Side-chain changes in a minibinder against the nucleoside diphosphate kinase regulator

Our target is the nucleoside diphosphate kinase regulator, with this sequence: METRTIYITEFDKKRLIQLIESHREMSNKKDHLSELENELLRAEIVSPKNVPPDVITMNSKVRIREVNSEKDIICELVFPNDADISKNKISILAPVGTALIGFKVGDIIEWNVPAGLKRFEVLEILYQPEAAGDFHL

We start from this 69-residue minibinder: GREEILRRFREVFDKYGSALADYYREFVEKALEENRDMAEEAIEVMKEYSFYDKNKYNMAEQLMEVLRS

Predicted structure:
């Protein structure tokens, strides 16, 4: 049985590892951050030019839908300083953001909330920086 | 009552007006249907994971104020 592998660009991994380490010292959410870190350490590392275009990377704009819902959410996966709920920008450190990175169109992602488990389907990537040639994002 | 809380919740969420904010509105309202403590917990989780998202933090604070008033 093969374990599932996410894809992460070397550029994203470098920045995300630094981000996690800085927030680990400030946060009581160490299990959450450790889960993200472990995922990054197991990930298949690719160059930005080789990441598949259907994979969610940092600063990607995606369409997702909760299972059993008819409503889509269009959101951007961003670094914390760019997060803004009023603009549908989700921090990578928020649970739903952590659950999104490295997954691809068609995947079901899971997000733990106080009232139980939420499940979302990744429907579409509307913008992936790497696919658009925006390698600085 | 619960209906007044829901009306005031809507006033708060309308300030932020995004699809993501609307998703959180539905989430918080469903939690309130179960009980007030569940709604409070949902709002606290929203606040705890806001990090630098000032709009999310402020929204959660206003929702908590409604629930506790």
């Amino acid at each position: 049985m093969e374990t599932r592998t996410i894809y992460i660009t070397e550029f994203d991994k470098k920045r995300l590892i630094q981000l996690i380490e800085s927030h680990r010292e400030m946060s009581n959410k160490k299990d959450h951050l450790s889960e993200l870190e472990n995922e990054l350490l197991r990930a298949e590392i690719v160059s930005p030019k080789n990441v598949p275009p259907d994979v969610i990377t940092m600063n990607s704009k995606v369409r997702i839908r909760e299972v059993n819902s008819e409503k889509d959410i269009i959101c951007e996966l961003v670094f914390p300083n760019d997060a803004d709920i009023s603009k549908n920008k989700i921090s990578i450190l928020a649970p739903v953001g952590t659950a999104l990175i490295g997954f691809k169109v068609g995947d079901i992602i899971e997000w733990n909330v106080p009232a139980g488990l939420k499940r979302f389907e990744v429907l579409e990537i509307l913008y992936q920086p790497e696919a658009a040639g925006d390698f600085h994002l | 009552g619960r209906e007044e809380i829901l009306r005031r919740f809507r006033e708060v969420f309308d300030k932020y007006g995004s699809a993501l904010a609307d998703y959180y509105r539905e989430f918080v309202e469903k939690a309130l249907e179960e009980n007030r403590d569940m709604a409070e917990e949902a709002i606290e989780v929203m606040k705890e994971y806001s990090f630098y998202d000032k709009n999310k933090y402020n929204m959660a604070e206003q929702l908590m104020e409604v629930l506790r008033s």

The site on the target includes a loop running through Ala83, Asp84, Ile85 and Ser86, and a largely hydrophobic strand surface carrying Ile73, Trp111, Val113 and Phe120, with Pro114 just beyond. All the structures and binding outcomes here come from a predictive model, and none is measured. Each design is made from, and compared with, the best one so far, which we call the working design.

We begin with Phe51 to Tyr and Asp53 to Glu, a pair the calculation strongly disfavors. Both sit in a binder loop, where Phe51 lies against the target's His23 and Leu93, and Asp53 hydrogen bonds to the backbone of target Asp84 and Ile85. With an added hydroxyl and a longer acid, the binder cannot be placed reliably, and we cannot yet separate the two effects.

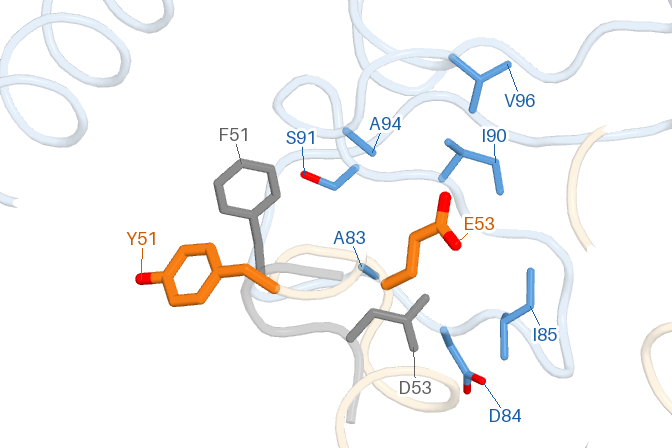
Phe51 to Tyr and Asp53 to Glu near target Ala83, Asp84 and Ile85, with old side chains gray, new ones orange and target residues blue. Throughout, dashed lines are the polar contacts of just the one model drawn; the description keeps to bonds found in a majority of the models.

Ser18 to Trp with Tyr49 to Trp is also heavily disfavored. In the binder's loops, Ser18 hydrogen bonds to the backbone of target Ile85, while Tyr49 rests on target Lys29, His32 and Pro95. No dependable complex emerges; either bulky indole might be too large for its place.

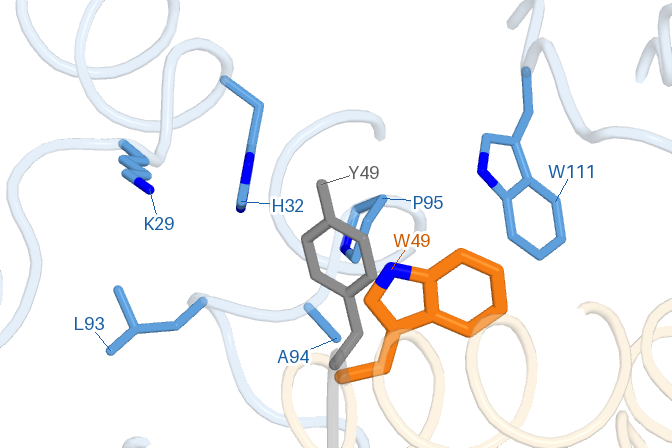
Tyr49 to Trp near target Lys29, His32 and Pro95.

Now take Asp53 to Glu alone, which the calculation strongly disfavors. The charge is unchanged, yet one extra methylene is enough to leave the docking uncertain. The hydrogen bonds to the target's Asp84 and Ile85 backbone probably depend on aspartate's shorter reach.

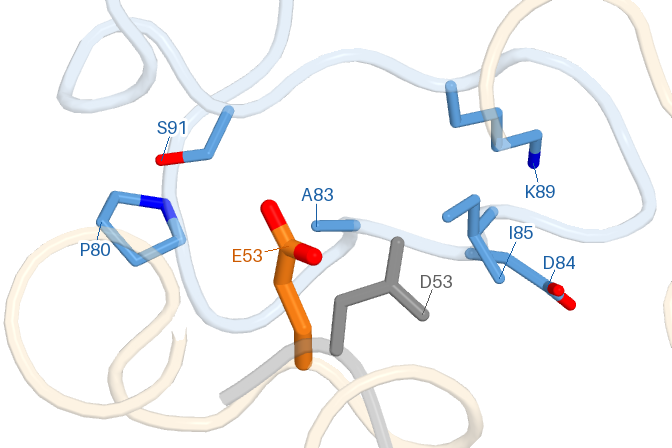
Asp53 to Glu beside target Ala83, Asp84 and Ile85.

Tyr16 to Asn, in the binder's first helix, is disfavored by a wide margin. The tyrosine only grazes target Ser86, so its contacts do not explain why the variant finds no clear placement.

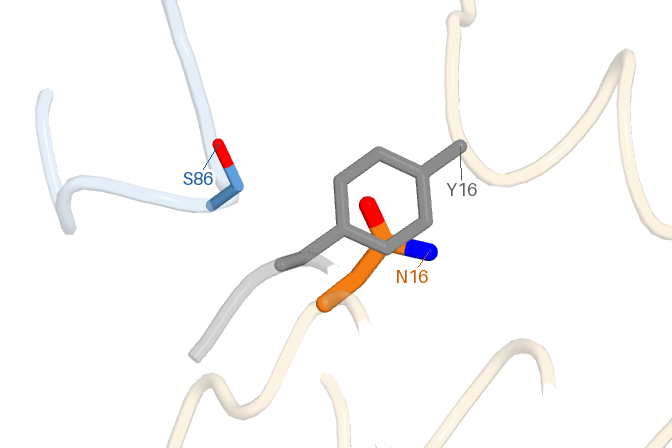
Tyr16 to Asn beside target Ser86.

With Asp53 to Lys, the design is sharply disfavored. Binder Asp53 sits near the like charge of target Asp84, so a positive residue might look attractive, but no convincing complex forms. Lysine cannot accept backbone hydrogen bonds through its side chain, which likely matters more than relieving the repulsion.

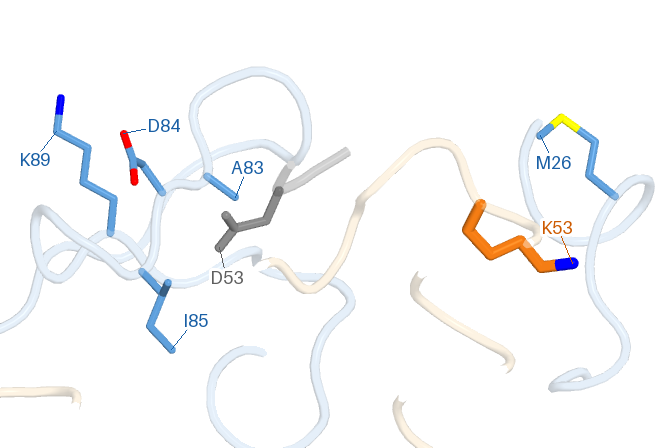
Asp53 to Lys, overlaid on the earlier pose, near target Asp84 and Ile85.

Phe27 to Ile, in the binder's second helix, is favored by the calculation. Isoleucine keeps the ring's contacts with target Val113 and Lys118 and adds Trp111. Nearby, binder Tyr23 reaches target Lys118, and binder Ala42 meets target Pro114. A compact, branched side chain may let the helices settle closer. This becomes the working design.

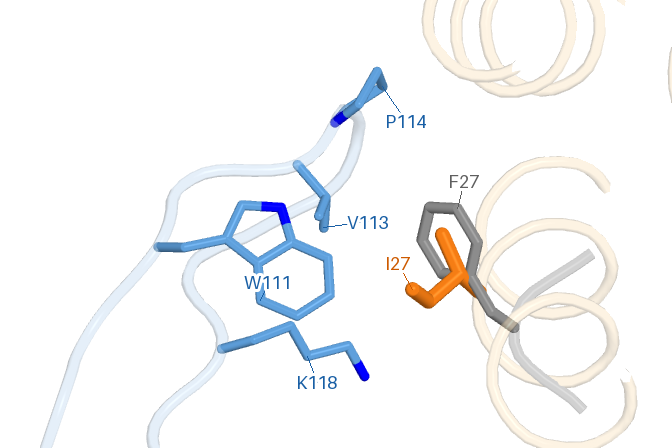
Phe27 to Ile among target Trp111, Val113 and Lys118.

On the same helix, Leu20 to Ile is strongly disfavored. Leu20 nestles among target Ile85, Asn88 and Ile90, and its backbone hydrogen bonds to Asn88. Its isomer yields no trustworthy arrangement, which suggests that shape matters here as well as hydrophobicity.

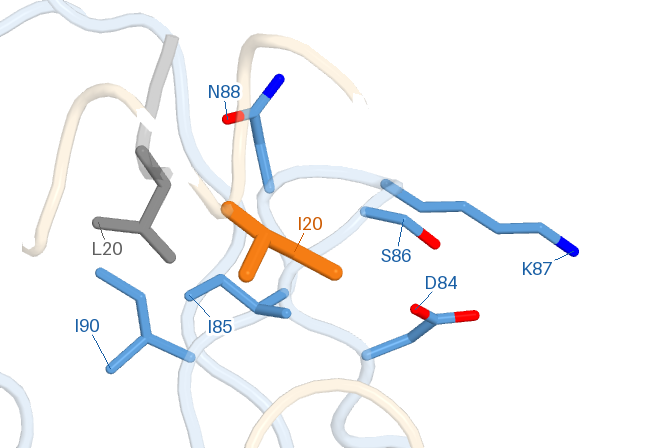
Leu20 to Ile, overlaid on the earlier pose, near target Ile85, Asn88 and Ile90.

Combining Tyr23 to Ile with Ile27 to Lys gives a heavily disfavored design. Binder Tyr23 spans target Glu66, Ile73, Trp111, Lys118 and Phe120, and Ile27 covers the adjoining patch. The model can no longer settle on a complex. Losing the broad ring or putting a charge on a greasy surface could each be responsible.

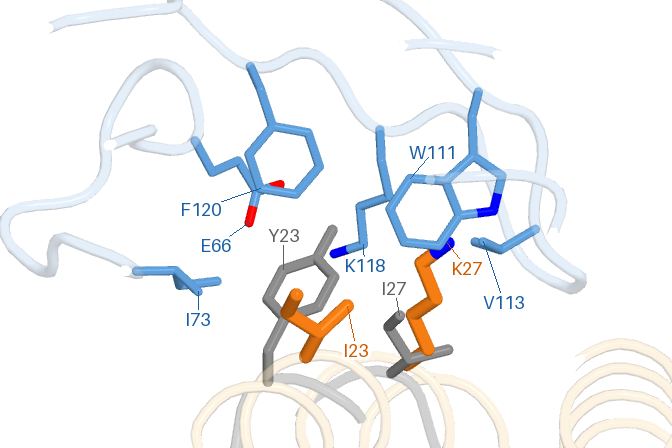
Tyr23 to Ile and Ile27 to Lys, overlaid on the earlier pose, near target Trp111, Val113 and Phe120.

Next is Ser18 to Leu, and the calculation strongly disfavors it. In the working design, this serine touches target Ser86 and hydrogen bonds to Asn88 and the Ile85 backbone. Leucine is larger and lacks a hydroxyl, and the placement becomes unreliable. As the earlier tryptophan hinted, this spot seems to suit a small polar residue.

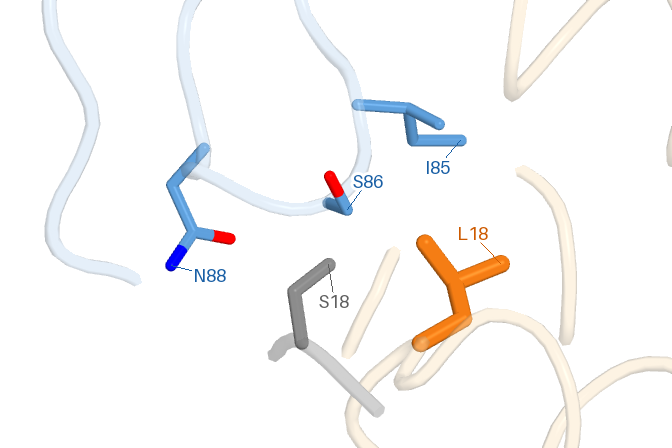
Ser18 to Leu, overlaid on the earlier pose, near target Ile85, Ser86 and Asn88.

Asp53 to Pro is disfavored by a large margin. The aspartate lies against target Ala83 and Asp84 and bonds to the Ile85 backbone, whereas proline holds no lasting contact. The binder shifts, and new contacts, such as its Phe51 against target Ser22, apparently do not compensate.

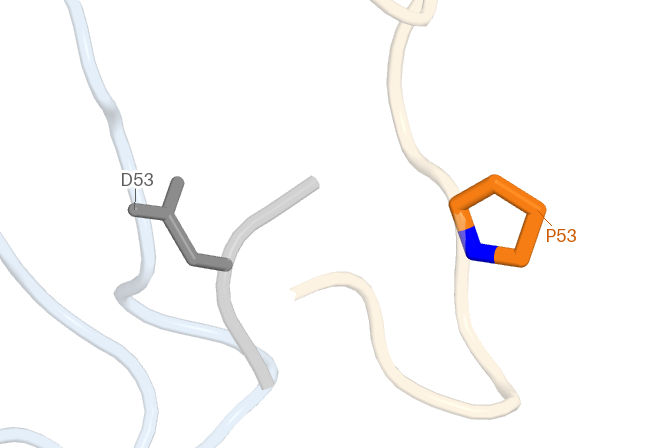
Asp53 to Pro, with the old binder overlaid on the new pose and no target residue near enough to draw.

When we change Tyr16 to Gln, the design is strongly disfavored. Glutamine leans on target Ile85, where tyrosine only brushed Ser86. However, binder Glu26 loses its salt bridge to target Lys71, and binder Asn55 and Met59 let go of target Ser86 and Ile85. Since both amides fare poorly, the ring may help support the binder's own fold.

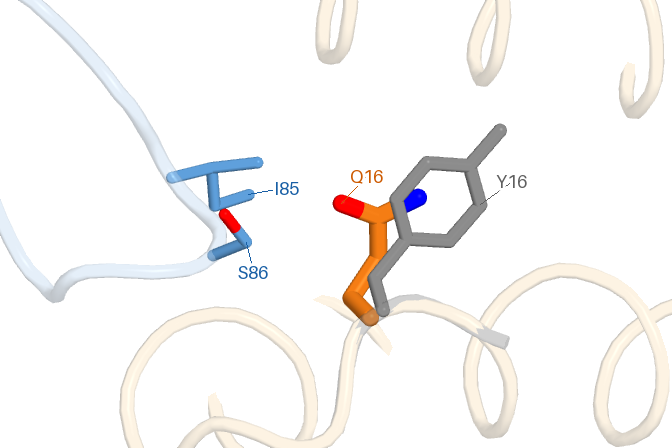
Tyr16 to Gln beside target Ile85 and Ser86.

Phe51 to Asp is a mutation the calculation favors. The ring rests on target His23; the aspartate instead hydrogen bonds to target Ser91 and touches Leu93. Binder Tyr52 regains target Asn81, although binder Ile27 leaves Trp111. A short polar side chain may seat this loop better. The working design now carries Ile27 and Asp51.

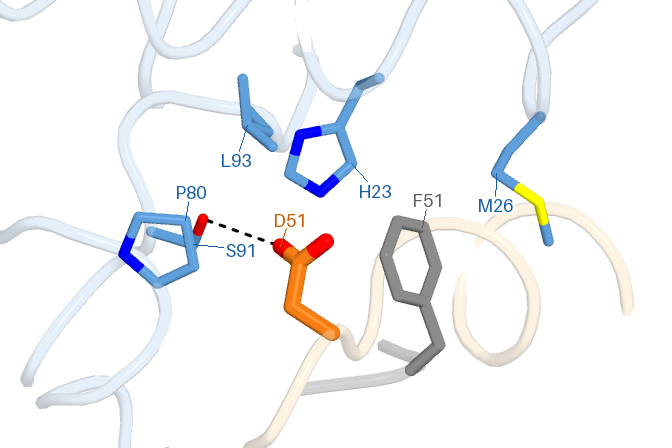
Phe51 to Asp near target His23, Ser91 and Leu93.

Asp53 to Tyr comes out heavily disfavored, with no well-defined complex. A large ring presumably cannot reproduce the close approach of a small carboxylate to the backbone of target Asp84 and Ile85.

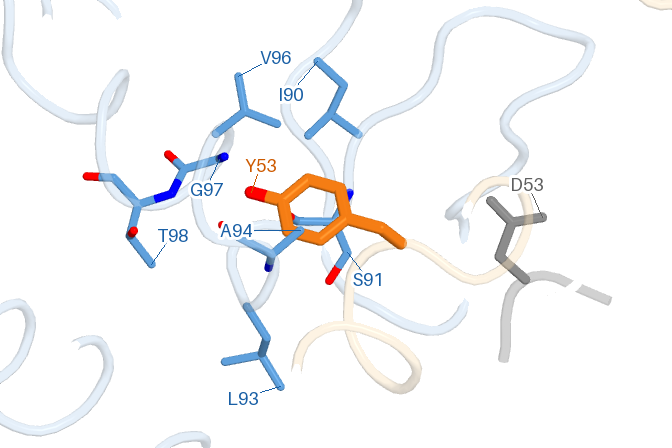
Asp53 to Tyr, overlaid on the earlier pose, near target Ile90, Ser91 and Leu93.

Changing Leu20 to Tyr is strongly disfavored too, and leaves the binder's position unresolved. The niche formed by target Ile85, Asn88 and Ile90 has accommodated neither different branching nor an aromatic ring, so it appears closely matched to leucine.

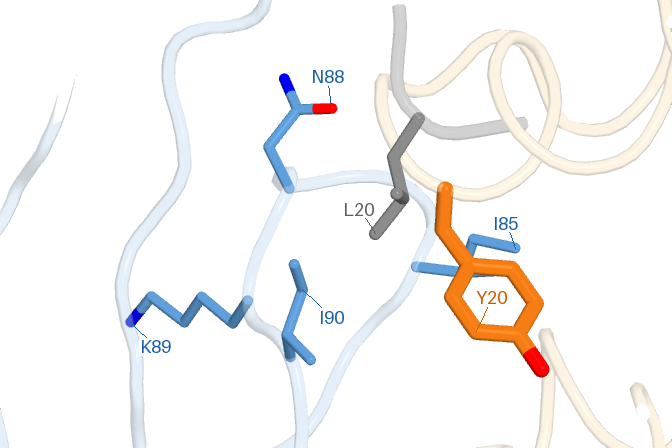
Leu20 to Tyr, overlaid on the earlier pose, near target Ile85, Asn88 and Ile90.

Asp53 to Pro, now with Asp51 in the same binder loop, is sharply disfavored. Proline merely skims target Pro80, Asn81 and Ala83 and cannot make aspartate's hydrogen bonds. Binder Tyr52 also comes off target Pro80 and Asn81, perhaps because the rigid ring reshapes the loop.

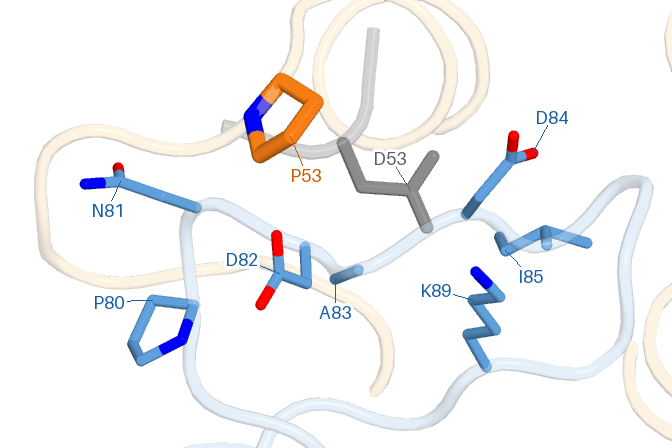
Asp53 to Pro near target Pro80, Asn81 and Ala83.

Glu26 to Asp together with Val45 to Tyr is favored. On the binder's third helix, valine has no consistent partner, while tyrosine reaches target Pro95, Val113 and Pro114, plausibly filling a gap. The shorter acid at position 26 trades a salt bridge with target Lys71 for one with Lys118. Binder Tyr23 leaves target Ile73 but gains Val96 and a hydrogen bond to Trp111. We cannot credit either mutation alone, and both enter the working design.

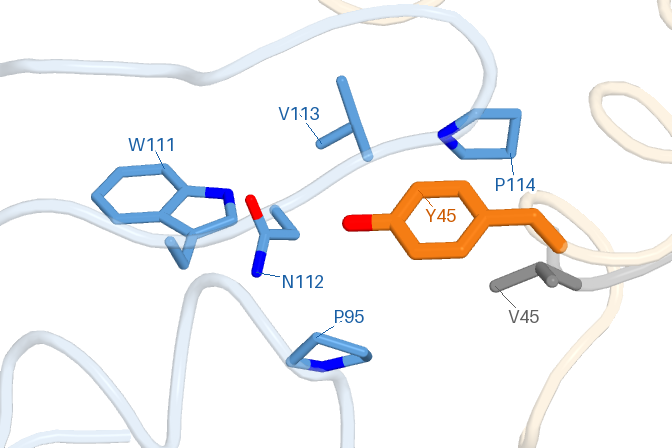
Val45 to Tyr near target Pro95, Val113 and Pro114.

For Lys56 to Ser, in the binder's fourth helix, the result is strongly disfavored. Both side chains touch target Ile85, but binder Asp53 loses its bond to the target Asp84 backbone, and binder Tyr49 slides from target Leu33 and Leu93 to Ala94 and Pro95. Lysine's long chain may help keep the neighboring loop in register.

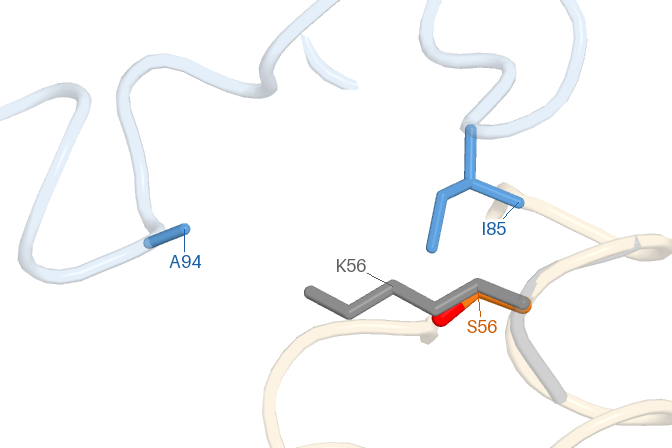
Lys56 to Ser near target Ile85 and Ala94.

Pair Tyr23 to Ser with Glu48 to Phe, and the calculation heavily disfavors the design. In the binder loop, Phe48 finds target His32, Leu33 and Leu93, where glutamate has no stable contact. Ser23, though, gives up target Val96, Trp111 and Lys118 and scarcely reaches Phe120. That loss probably outweighs the gain, although neither mutation is tested alone.

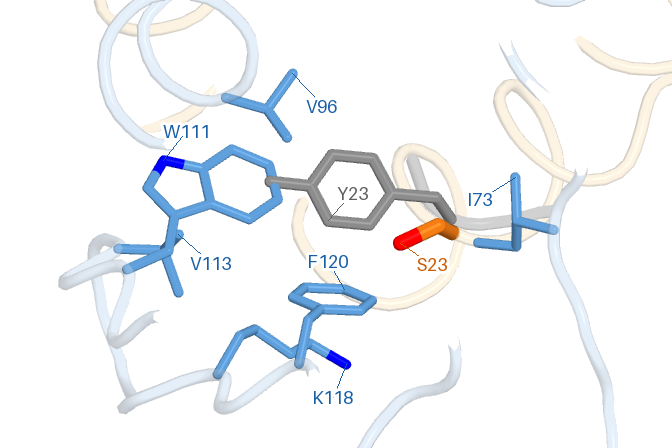
Tyr23 to Ser near target Val96, Trp111 and Phe120.

The best design overall carries Glu26 to Asp, Phe27 to Ile, Val45 to Tyr and Phe51 to Asp. It is strongly favored over the start, and its interface is predicted with confidence. Here is its sequence: GREEILRRFREVFDKYGSALADYYRDIVEKALEENRDMAEEAIEYMKEYSDYDKNKYNMAEQLMEVLRS

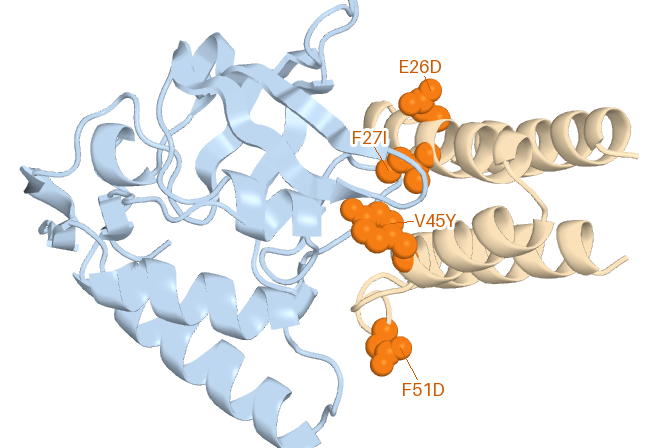
The whole final complex, with the target pale blue, the binder pale orange and side chains that differ from the start as orange spheres.

So what does this target want? Around its Ile85 loop, the predictions favor a precise fit: a small hydrogen-bonding serine at binder position 18, leucine at 20, and a short carboxylate at 53 facing the target backbone, supported by binder Asn55, Lys56 and Met59. They also favor keeping binder Tyr16, despite its slight contact.

Across the target's Trp111, Val113 and Pro114, they favor hydrophobic cover, with tyrosine at binder position 23, a compact isoleucine at 27 and, as a pair, tyrosine at 45 and an aspartate at 26 that meets target Lys118. At binder position 51 they prefer aspartate to phenylalanine, although its direct contacts do not persist in the final model.

What the predictions advise against is bulk at binder position 18, reshaping Leu20, shortening Lys56 and, less certainly, removing the ring at 23. Most consistently, they disfavor replacing Asp53, even though it sits beside a like charge.